Nanobody edits at the predicted interface with gamma-crystallin N

The starting design was a 125-residue nanobody (VHH) that could not be placed reliably on its target, gamma-crystallin N from Euteleostomi. All structures and changes in binding described here were predicted by computation, and none was observed experimentally. Residues are numbered sequentially along each chain, not by an antibody scheme.

Target sequence: MNRVNSIRVESGAWVCFDHPDFRGQQFILEHGDYPDFFRWNSHSDHMGSCRPVGMHGEHFRLEIFEGCNFTGQCLEFLEDCPFLQSRGWAKNCINAIKVYGDGAWVLYEEPNYRGRMYVVERGDFRSFSDWEAHSARVQSLRRVVNFF

Starting binder sequence: QVQLVESGGGVVQPGRSLRLSCAASGSISSIIIMGWYRQAPGKQRELVASISIGSGTTNYADSVKGRFTISRDNSKNTMYLQMNSLKPEDTAVYYCYAFTIIDLGGGVLELRTYWGQGTQVTVSS

The predicted pose of the binder on its target:
């Protein structure tokens, strides 16, 4: 059990987890200071594991899907989206994702990059369990800023 | 502080092999991942391969998978990149890197990346 009050990220982007072995609630840490745990994790000061984000590029491309296994309505994103419904996505959830390019993304359960978050890197995510989410709820998404 | 020193770069013909080395010194106990990035002229740095110090888990870029192998010699604090079946597209400056987590005490963490100077690899016919 590790209690972490503040974090300084000198370089890179990092995804941290409240449980060991990269499990549990995720939080993204980008270059800068997080002077208290509310800045990096609004729910607790526990950090069980942490790893860097491996994607460092600037070519960002993400497709989201209404249904599992890449079925139903699909939208493509090349840049940040603070509210999915502004792009015509009538639902508050995503059931599958394809991540392309060389940049990583953060998914948020609430609009304006709030609530629980999940980092996704290049690959195919056939259901929300593939990005280790508690549910399919996603209402905003943005690009990871990976600063060397 | 961590220092990283690369060696083993050079000029080779397509299809040949090279082995890069990266020796780590200093506060090496803080290192959690080591690996290699490369940068070709006019392009951004890209991950080539990495290895987790604790678990030994390796990771490779799709473009090098099956051709490159990352390994580590714990007794010498040295990491290696075996590069087989080299192609002209592999031409780049290769940088060793190390990701560190430093416990500053009192529940304060510092997350930092260290880079080597880089070593040139040129694959030309």
């Amino acid at each position: 059990m590790n209690r972490v009050n503040s974090i300084r990220v000198e370089s890179g982007a990092w995804v941290c987890f409240d449980h060991p072995d990269f499990r549990g609630q995720q939080f993204i840490l980008e270059h800068g200071d997080y002077p208290d745990f509310f800045r990096w994790n609004s729910h607790s000061d526990h950090m069980g594991s942490c790893r860097p984000v491996g994607m460092h590029g600037e070519h960002f491309r993400l497709e989201i899907f209404e249904g599992c296994n890449f079925t139903g309505q699909c939208l493509e994103f090349l840049e940040d989206c603070p509210f999915l419904q502004s792009r015509g996505w009538a639902k508050n959830c995503i059931n599958a994702i394809k991540v392309y390019g060389d940049g990583a993304w953060v998914l948020y359960e609430e609009p304006n990059y709030r609530g629980r978050m999940y980092v996704v890197e290049r690959g195919d995510f056939r259901s929300f369990s593939d990005w280790e989410a508690h549910s399919a709820r996603v209402q905003s998404l943005r690009r990871v800023v990976n600063f060397f | 502080q961590v220092q990283l020193v690369e060696s083993g770069g050079g000029v080779v013909q397509p299809g040949r092999s090279l082995r890069l080395s990266c020796a780590a010194s200093g506060s090496i106990s803080s290192i959690i991942i080591m690996g290699w990035y490369r940068q070709a002229p006019g392009k951004q740095r890209e991950l080539v391969a990495s290895i987790s110090i604790g678990s030994g888990t390796t990771n490779y870029a799709d473009s090098v998978k099956g051709r490159f192998t990352i390994s580590r010699d714990n007794s010498k604090n040295t990491m290696y990149l075996q590069m087989n079946s080299l192609k002209p597209e592999d031409t780049a400056v290769y940088y060793c890197y190390a990701f560190t987590i430093i416990d500053l005490g009192g529940g304060v963490l510092e997350l930092r990346t260290y880079w080597g100077q880089g070593t040139q690899v040129t694959v030309s016919s």

Candidate 1. L111V, in the binder's CDR3 loop, underperformed the starting design in silico. The edit replaced leucine with a shorter, beta-branched side chain. Neither design had a dependable pose, so no contact could account for the difference.

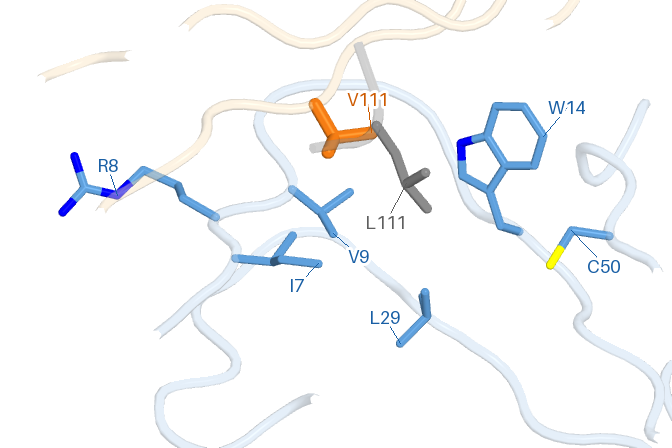
L111V, with the old binder side chain in gray, the new one in orange, and target Ile7, Arg8, Val9, Trp14, Leu29 and Cys50 in blue. Dashes in these pictures mark polar contacts in a single prediction; the text counts only contacts that most of the models share.

Candidate 2. G106T+L111R gave a poorer predicted binder than the starting design. Within CDR3, it removed a flexible glycine and exchanged a hydrophobic side chain for a positive one. The placement stayed uncertain, and the loss could not be assigned to either edit.

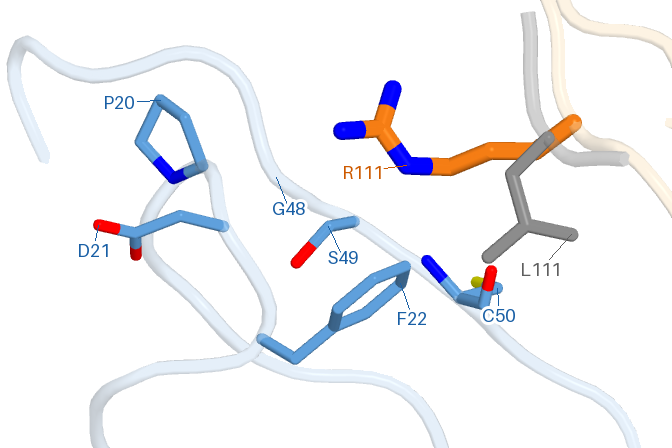
L111R near target Pro20, Asp21, Phe22, Gly48, Ser49 and Cys50, with the old binder laid onto the new pose.

Candidate 3. With E110Q+L111R, the nanobody also underperformed the starting design in silico. Neutralizing a glutamate and adding an arginine made CDR3 more positive, but no trustworthy interface emerged to explain the result.

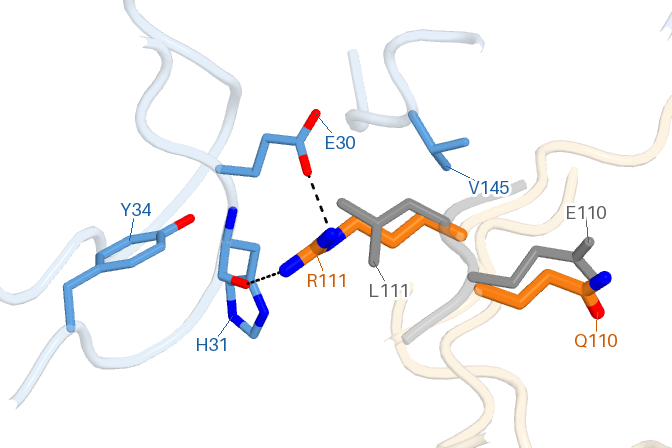
E110Q+L111R near target Glu30, His31, Tyr34 and Val145, with the old binder superimposed on the new pose.

Candidate 4. S52T+I101V left predicted binding about unchanged. These conservative edits enlarged a hydroxyl-bearing side chain in CDR2 and trimmed a hydrophobic one in CDR3. The pose remained unresolved, and neither edit was kept.

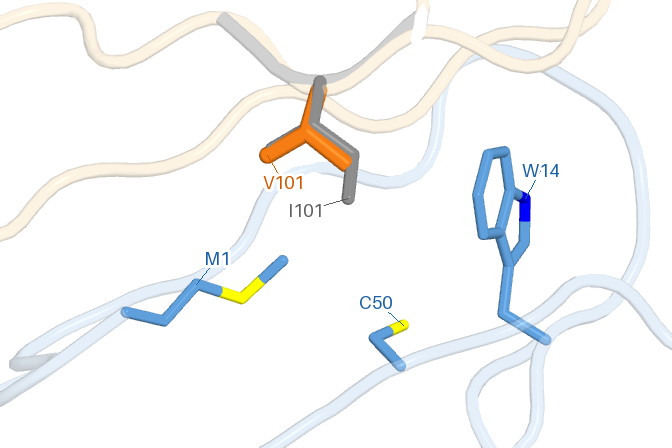
I101V with target Met1, Trp14 and Cys50.

Candidate 5. L111F+R112H performed about as well as the starting design in silico. It put aromatic rings at adjacent CDR3 positions and reduced the positive charge, without settling the binder on the target. The starting design remained the current lead.

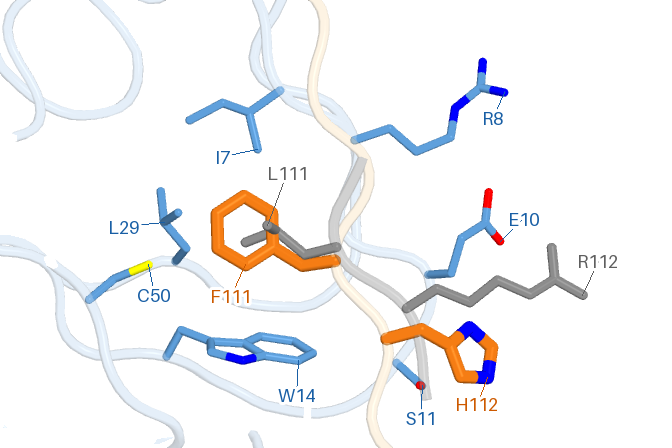
L111F+R112H with target Ile7, Arg8, Glu10, Ser11, Trp14, Leu29 and Cys50.

Candidate 6. F99Y+E110R, both in CDR3, outperformed the starting design in silico and became the current lead. A defined pose now appeared, with binder Tyr99 resting against target Trp14 and Pro52. Binder Arg110 formed a salt bridge with target Glu10, although it also lay near the positive target Arg8. The charge reversal plausibly turned repulsion from Glu10 into attraction, but its effect was not separated from that of the tyrosine's added hydroxyl.

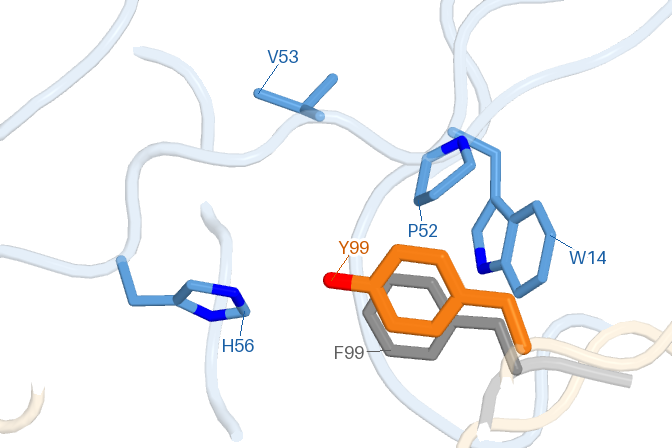
F99Y with target Trp14, Pro52, Val53 and His56.

Candidate 7. V108N+T113Y, again in CDR3, yielded a better predicted binder than the current lead, and both edits were carried forward. Binder Val108 had only grazed target Ser6, whereas the Asn108 amide hydrogen-bonded to target Asn5 and Ser6. Binder Tyr113 kept the backbone hydrogen bond that threonine had made to target Ser11. It also packed against target Ser11, Gly12 and Phe148 and hydrogen-bonded to the backbone of Phe147. Between the edited sites, binder Arg110 gained packing against target Glu10, and binder Leu111 gained a main-chain hydrogen bond with target Ser11. The pair may have secured both ends of this CDR3 segment, though their individual shares were unknown.

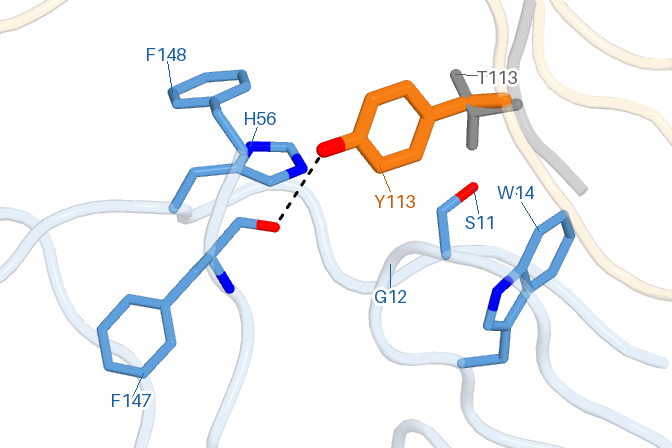
T113Y with target Ser11, Gly12, Trp14, His56, Phe147 and Phe148.

Candidate 8. G107S+R110G underperformed the current lead in silico. Binder Ser107 retained glycine's main-chain hydrogen bonds with target Asn5 and Ser6, while adding contact with target Val4 and a hydrogen bond to the Arg3 backbone. Binder Gly110, however, lost arginine's salt bridge and packing with target Glu10 and scarcely reached target Arg8. Binder Ile101 also left target Cys50, and binder Asn108 lost its bond to target Asn5. Removing the arginine probably cost more than the serine supplied, although neither edit was tested alone.

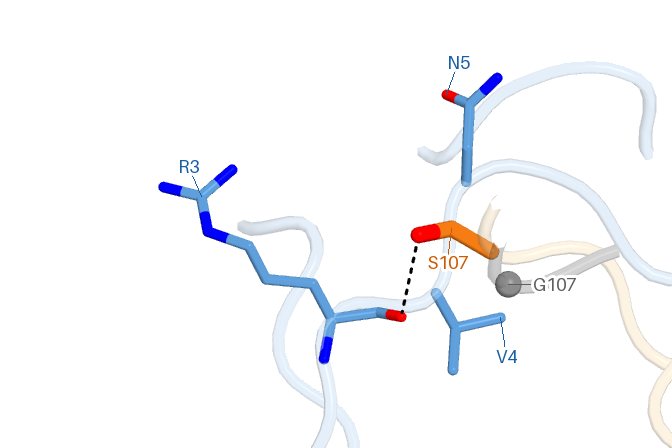
G107S with target Arg3, Val4 and Asn5.

Candidate 9. L111W produced a far poorer predicted binder than the current lead. Binder Leu111 had nestled against the hydrophobic target residues Ile7, Val9 and Trp14, while its backbone paired with those of target Arg8, Glu10 and Ser11. With tryptophan, the nanobody could no longer be positioned with confidence. The indole was probably too bulky to fit this patch while preserving the backbone pairing.

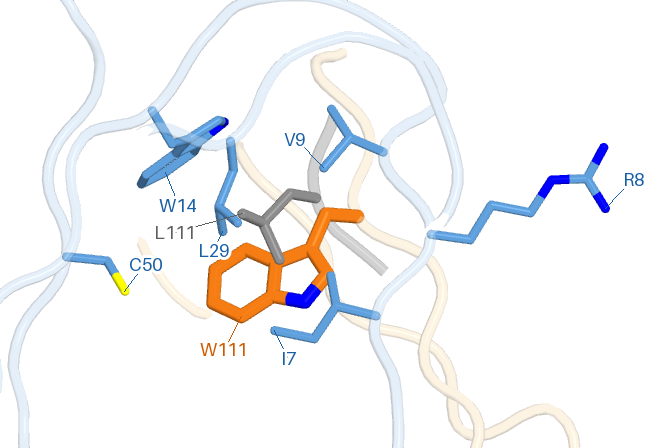
L111W with target Ile7, Arg8, Val9, Trp14, Leu29 and Cys50.

Candidate 10. The CDR3 edit L109F underperformed the current lead in silico. Binder Leu109 had packed against target Val4 and Met47; phenylalanine met Val4 and Met1 instead, keeping the main-chain bonds to target Ser6 and Arg8. Binder Gly106 gained a backbone hydrogen bond to target Asn5, and binder Tyr113 reached target His56. Against this, binder Ile101 and Arg110 lost their packing with target Cys50 and Arg8, respectively, and binder Asn108 lost its bond to target Asn5. The larger ring appeared to be accommodated at the expense of the loop's fit elsewhere.

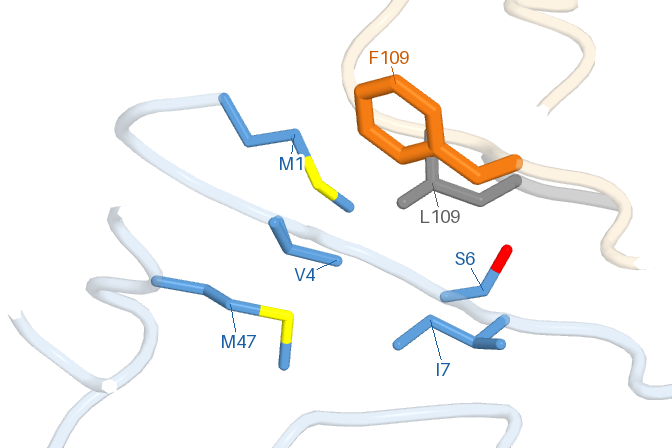
L109F with target Met1, Val4, Ser6, Ile7 and Met47.

Candidate 11. Y99Q+Y113L underperformed the current lead by a wide margin in silico. Binder Gln99 still touched target Trp14 and Pro52, but traded tyrosine's hydrogen bond to target His56 for one to the Cys50 backbone. Binder Leu113 kept the backbone bond to target Ser11 but packed against Trp14 and Pro52, giving up the packing with Ser11, Gly12 and Phe148 and the bond to Phe147. The binder's framework residues Tyr37 and Arg45 also separated from target Phe148, as did binder Ile101 from target Cys50. This suggested that one or both tyrosines helped hold the target's C-terminal end against the nanobody.

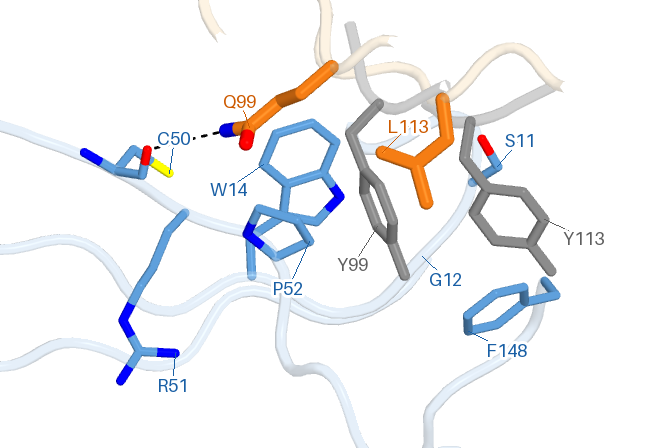
Y99Q+Y113L with target Ser11, Gly12, Trp14, Cys50, Arg51, Pro52 and Phe148.

Candidate 12. L111I made the nanobody a far poorer predicted binder than the current lead. Isoleucine still contacted target Ile7, Val9 and Trp14 and paired with the Arg8 and Glu10 backbones, but the main-chain bond to target Ser11 disappeared. Binder Ile101 lost target Trp14 and Cys50, and binder Arg45 lost target Phe148, while binder Ile32 gained contact with Trp14. Because leucine and isoleucine are isomers, shape was the likely cause: branching next to the backbone may have shifted the loop.

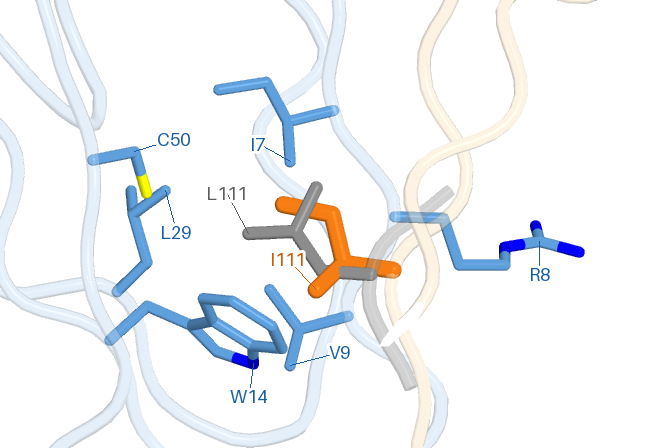
L111I with target Ile7, Arg8, Val9, Trp14, Leu29 and Cys50.

Candidate 13. N108D roughly matched the current lead in silico and was not adopted. Binder Asp108 hydrogen-bonded to target Asn5 and Ser6, as asparagine had. The site thus seemed to accept a short polar side chain whether neutral or negative.

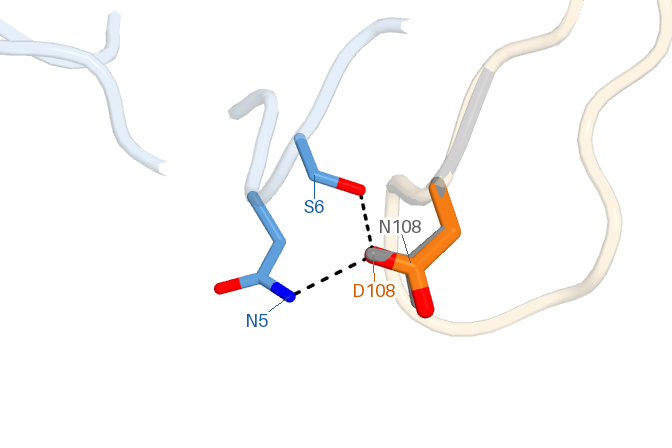
N108D with target Asn5 and Ser6.

Candidate 14. G106A+L109I was a poorer predicted binder than the current lead. Binder Ala106, like the glycine before it, only brushed target Asn5. Binder Ile109 kept the backbone pairing and the contact with target Val4, but exchanged target Met47 for Ile7. Binder Leu111 gained target Cys50, while binder Ile101 lost target Trp14. These small shifts did not clearly explain the decline, which could have come from either edit.

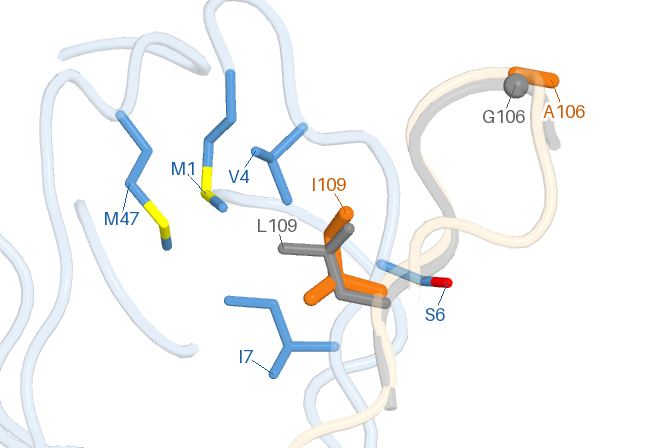
G106A+L109I with target Met1, Val4, Ser6, Ile7 and Met47.

Candidate 15. I102L, in CDR3, outperformed the current lead in silico and replaced it. Neither isoleucine nor leucine at this binder position made persistent contact with the target, so the contacts did not explain the gain. An indirect effect on loop conformation was possible.

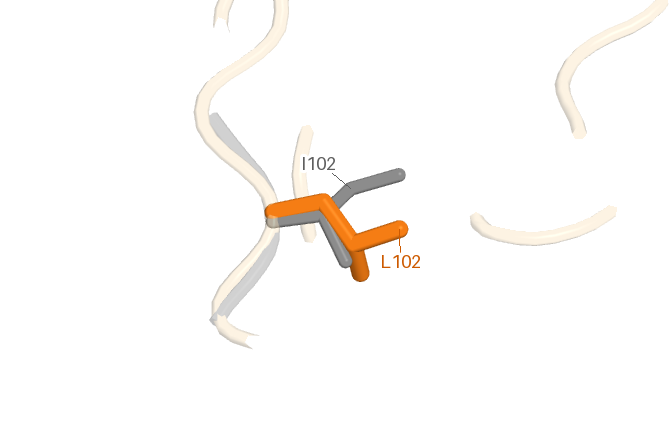
I102L, with no target residue close enough to be drawn.

Candidate 16. Y99L+Y113Q resulted in a far poorer predicted binder than the current lead. Binder Leu99 kept contact with target Trp14 and Pro52 and added Arg51. Binder Gln113 stayed against target Ser11 and Gly12 and reached Trp14, but hydrogen-bonded to the backbone of target Ala13 instead of Phe147. In the binder's framework, Tyr37 lost its hydrogen bond to target His56 and its packing with Phe148. Binder Tyr37 and Tyr97 now met target Pro52, which binder Ile33 no longer touched, and binder Gln44 met target Asp102. As in candidate 11, replacing both tyrosines appeared to loosen the hold on the target's C-terminal end, and the new contacts did not compensate.

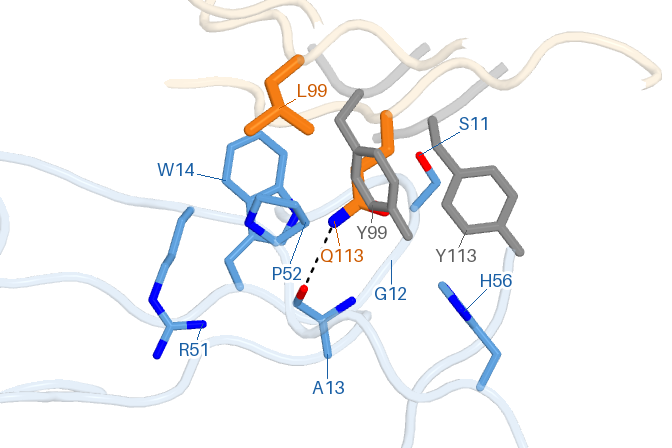
Y99L+Y113Q with target Ser11, Gly12, Ala13, Trp14, Arg51, Pro52 and His56.

The best design overall was candidate 15, carrying F99Y+I102L+V108N+E110R+T113Y. It was a far better predicted binder than the starting design, and its interface was modelled with confidence.

Final binder sequence: QVQLVESGGGVVQPGRSLRLSCAASGSISSIIIMGWYRQAPGKQRELVASISIGSGTTNYADSVKGRFTISRDNSKNTMYLQMNSLKPEDTAVYYCYAYTILDLGGGNLRLRYYWGQGTQVTVSS

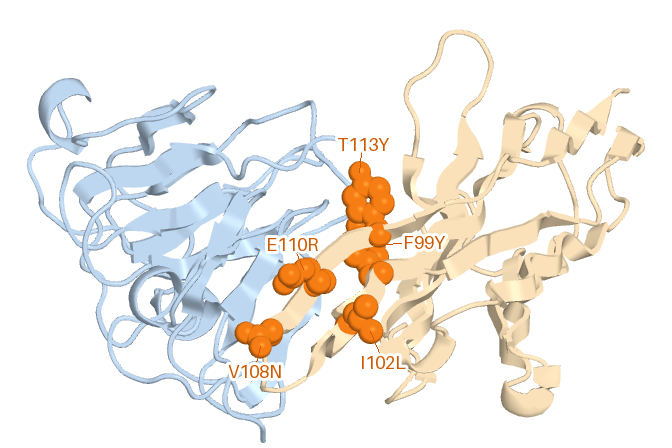
The whole final complex, with the target in pale blue, the binder in pale orange and the side chains that differ from the start as orange spheres.

The predictions favored a binder whose CDR3 residues 107 to 113 ran alongside target Asn5 to Ser11, held by backbone hydrogen bonds. Leucine was preferred at binder position 111, against target Ile7, Val9 and Trp14, and at position 109, against target Val4 and Ile7 in the final model. Binder position 108 suited asparagine or aspartate, facing target Asn5 and Ser6, while binder Arg110 and Arg112 formed salt bridges with target Glu10. Leucine was also favored over isoleucine at binder position 102, without a steady target contact.

Tyrosines were favored as a pair at binder positions 99 and 113, the first against target Trp14 and Pro52 and the second reaching from Ser11 and Gly12 to Phe147. Binder Ile101 added hydrophobic packing with target Trp14 and Cys50, as did binder Ile33 with target Pro52. From the binder's framework, Tyr37, Arg45 and Trp115 gathered around target Phe148, Tyr37 hydrogen-bonded to target His56, and Gln44 to target Glu58 and His59. On the binder, the predictions argued against tryptophan or beta-branched residues at 111, phenylalanine at 109, the combinations G107S+R110G and G106A+L109I, and replacing both tyrosines with non-aromatic side chains.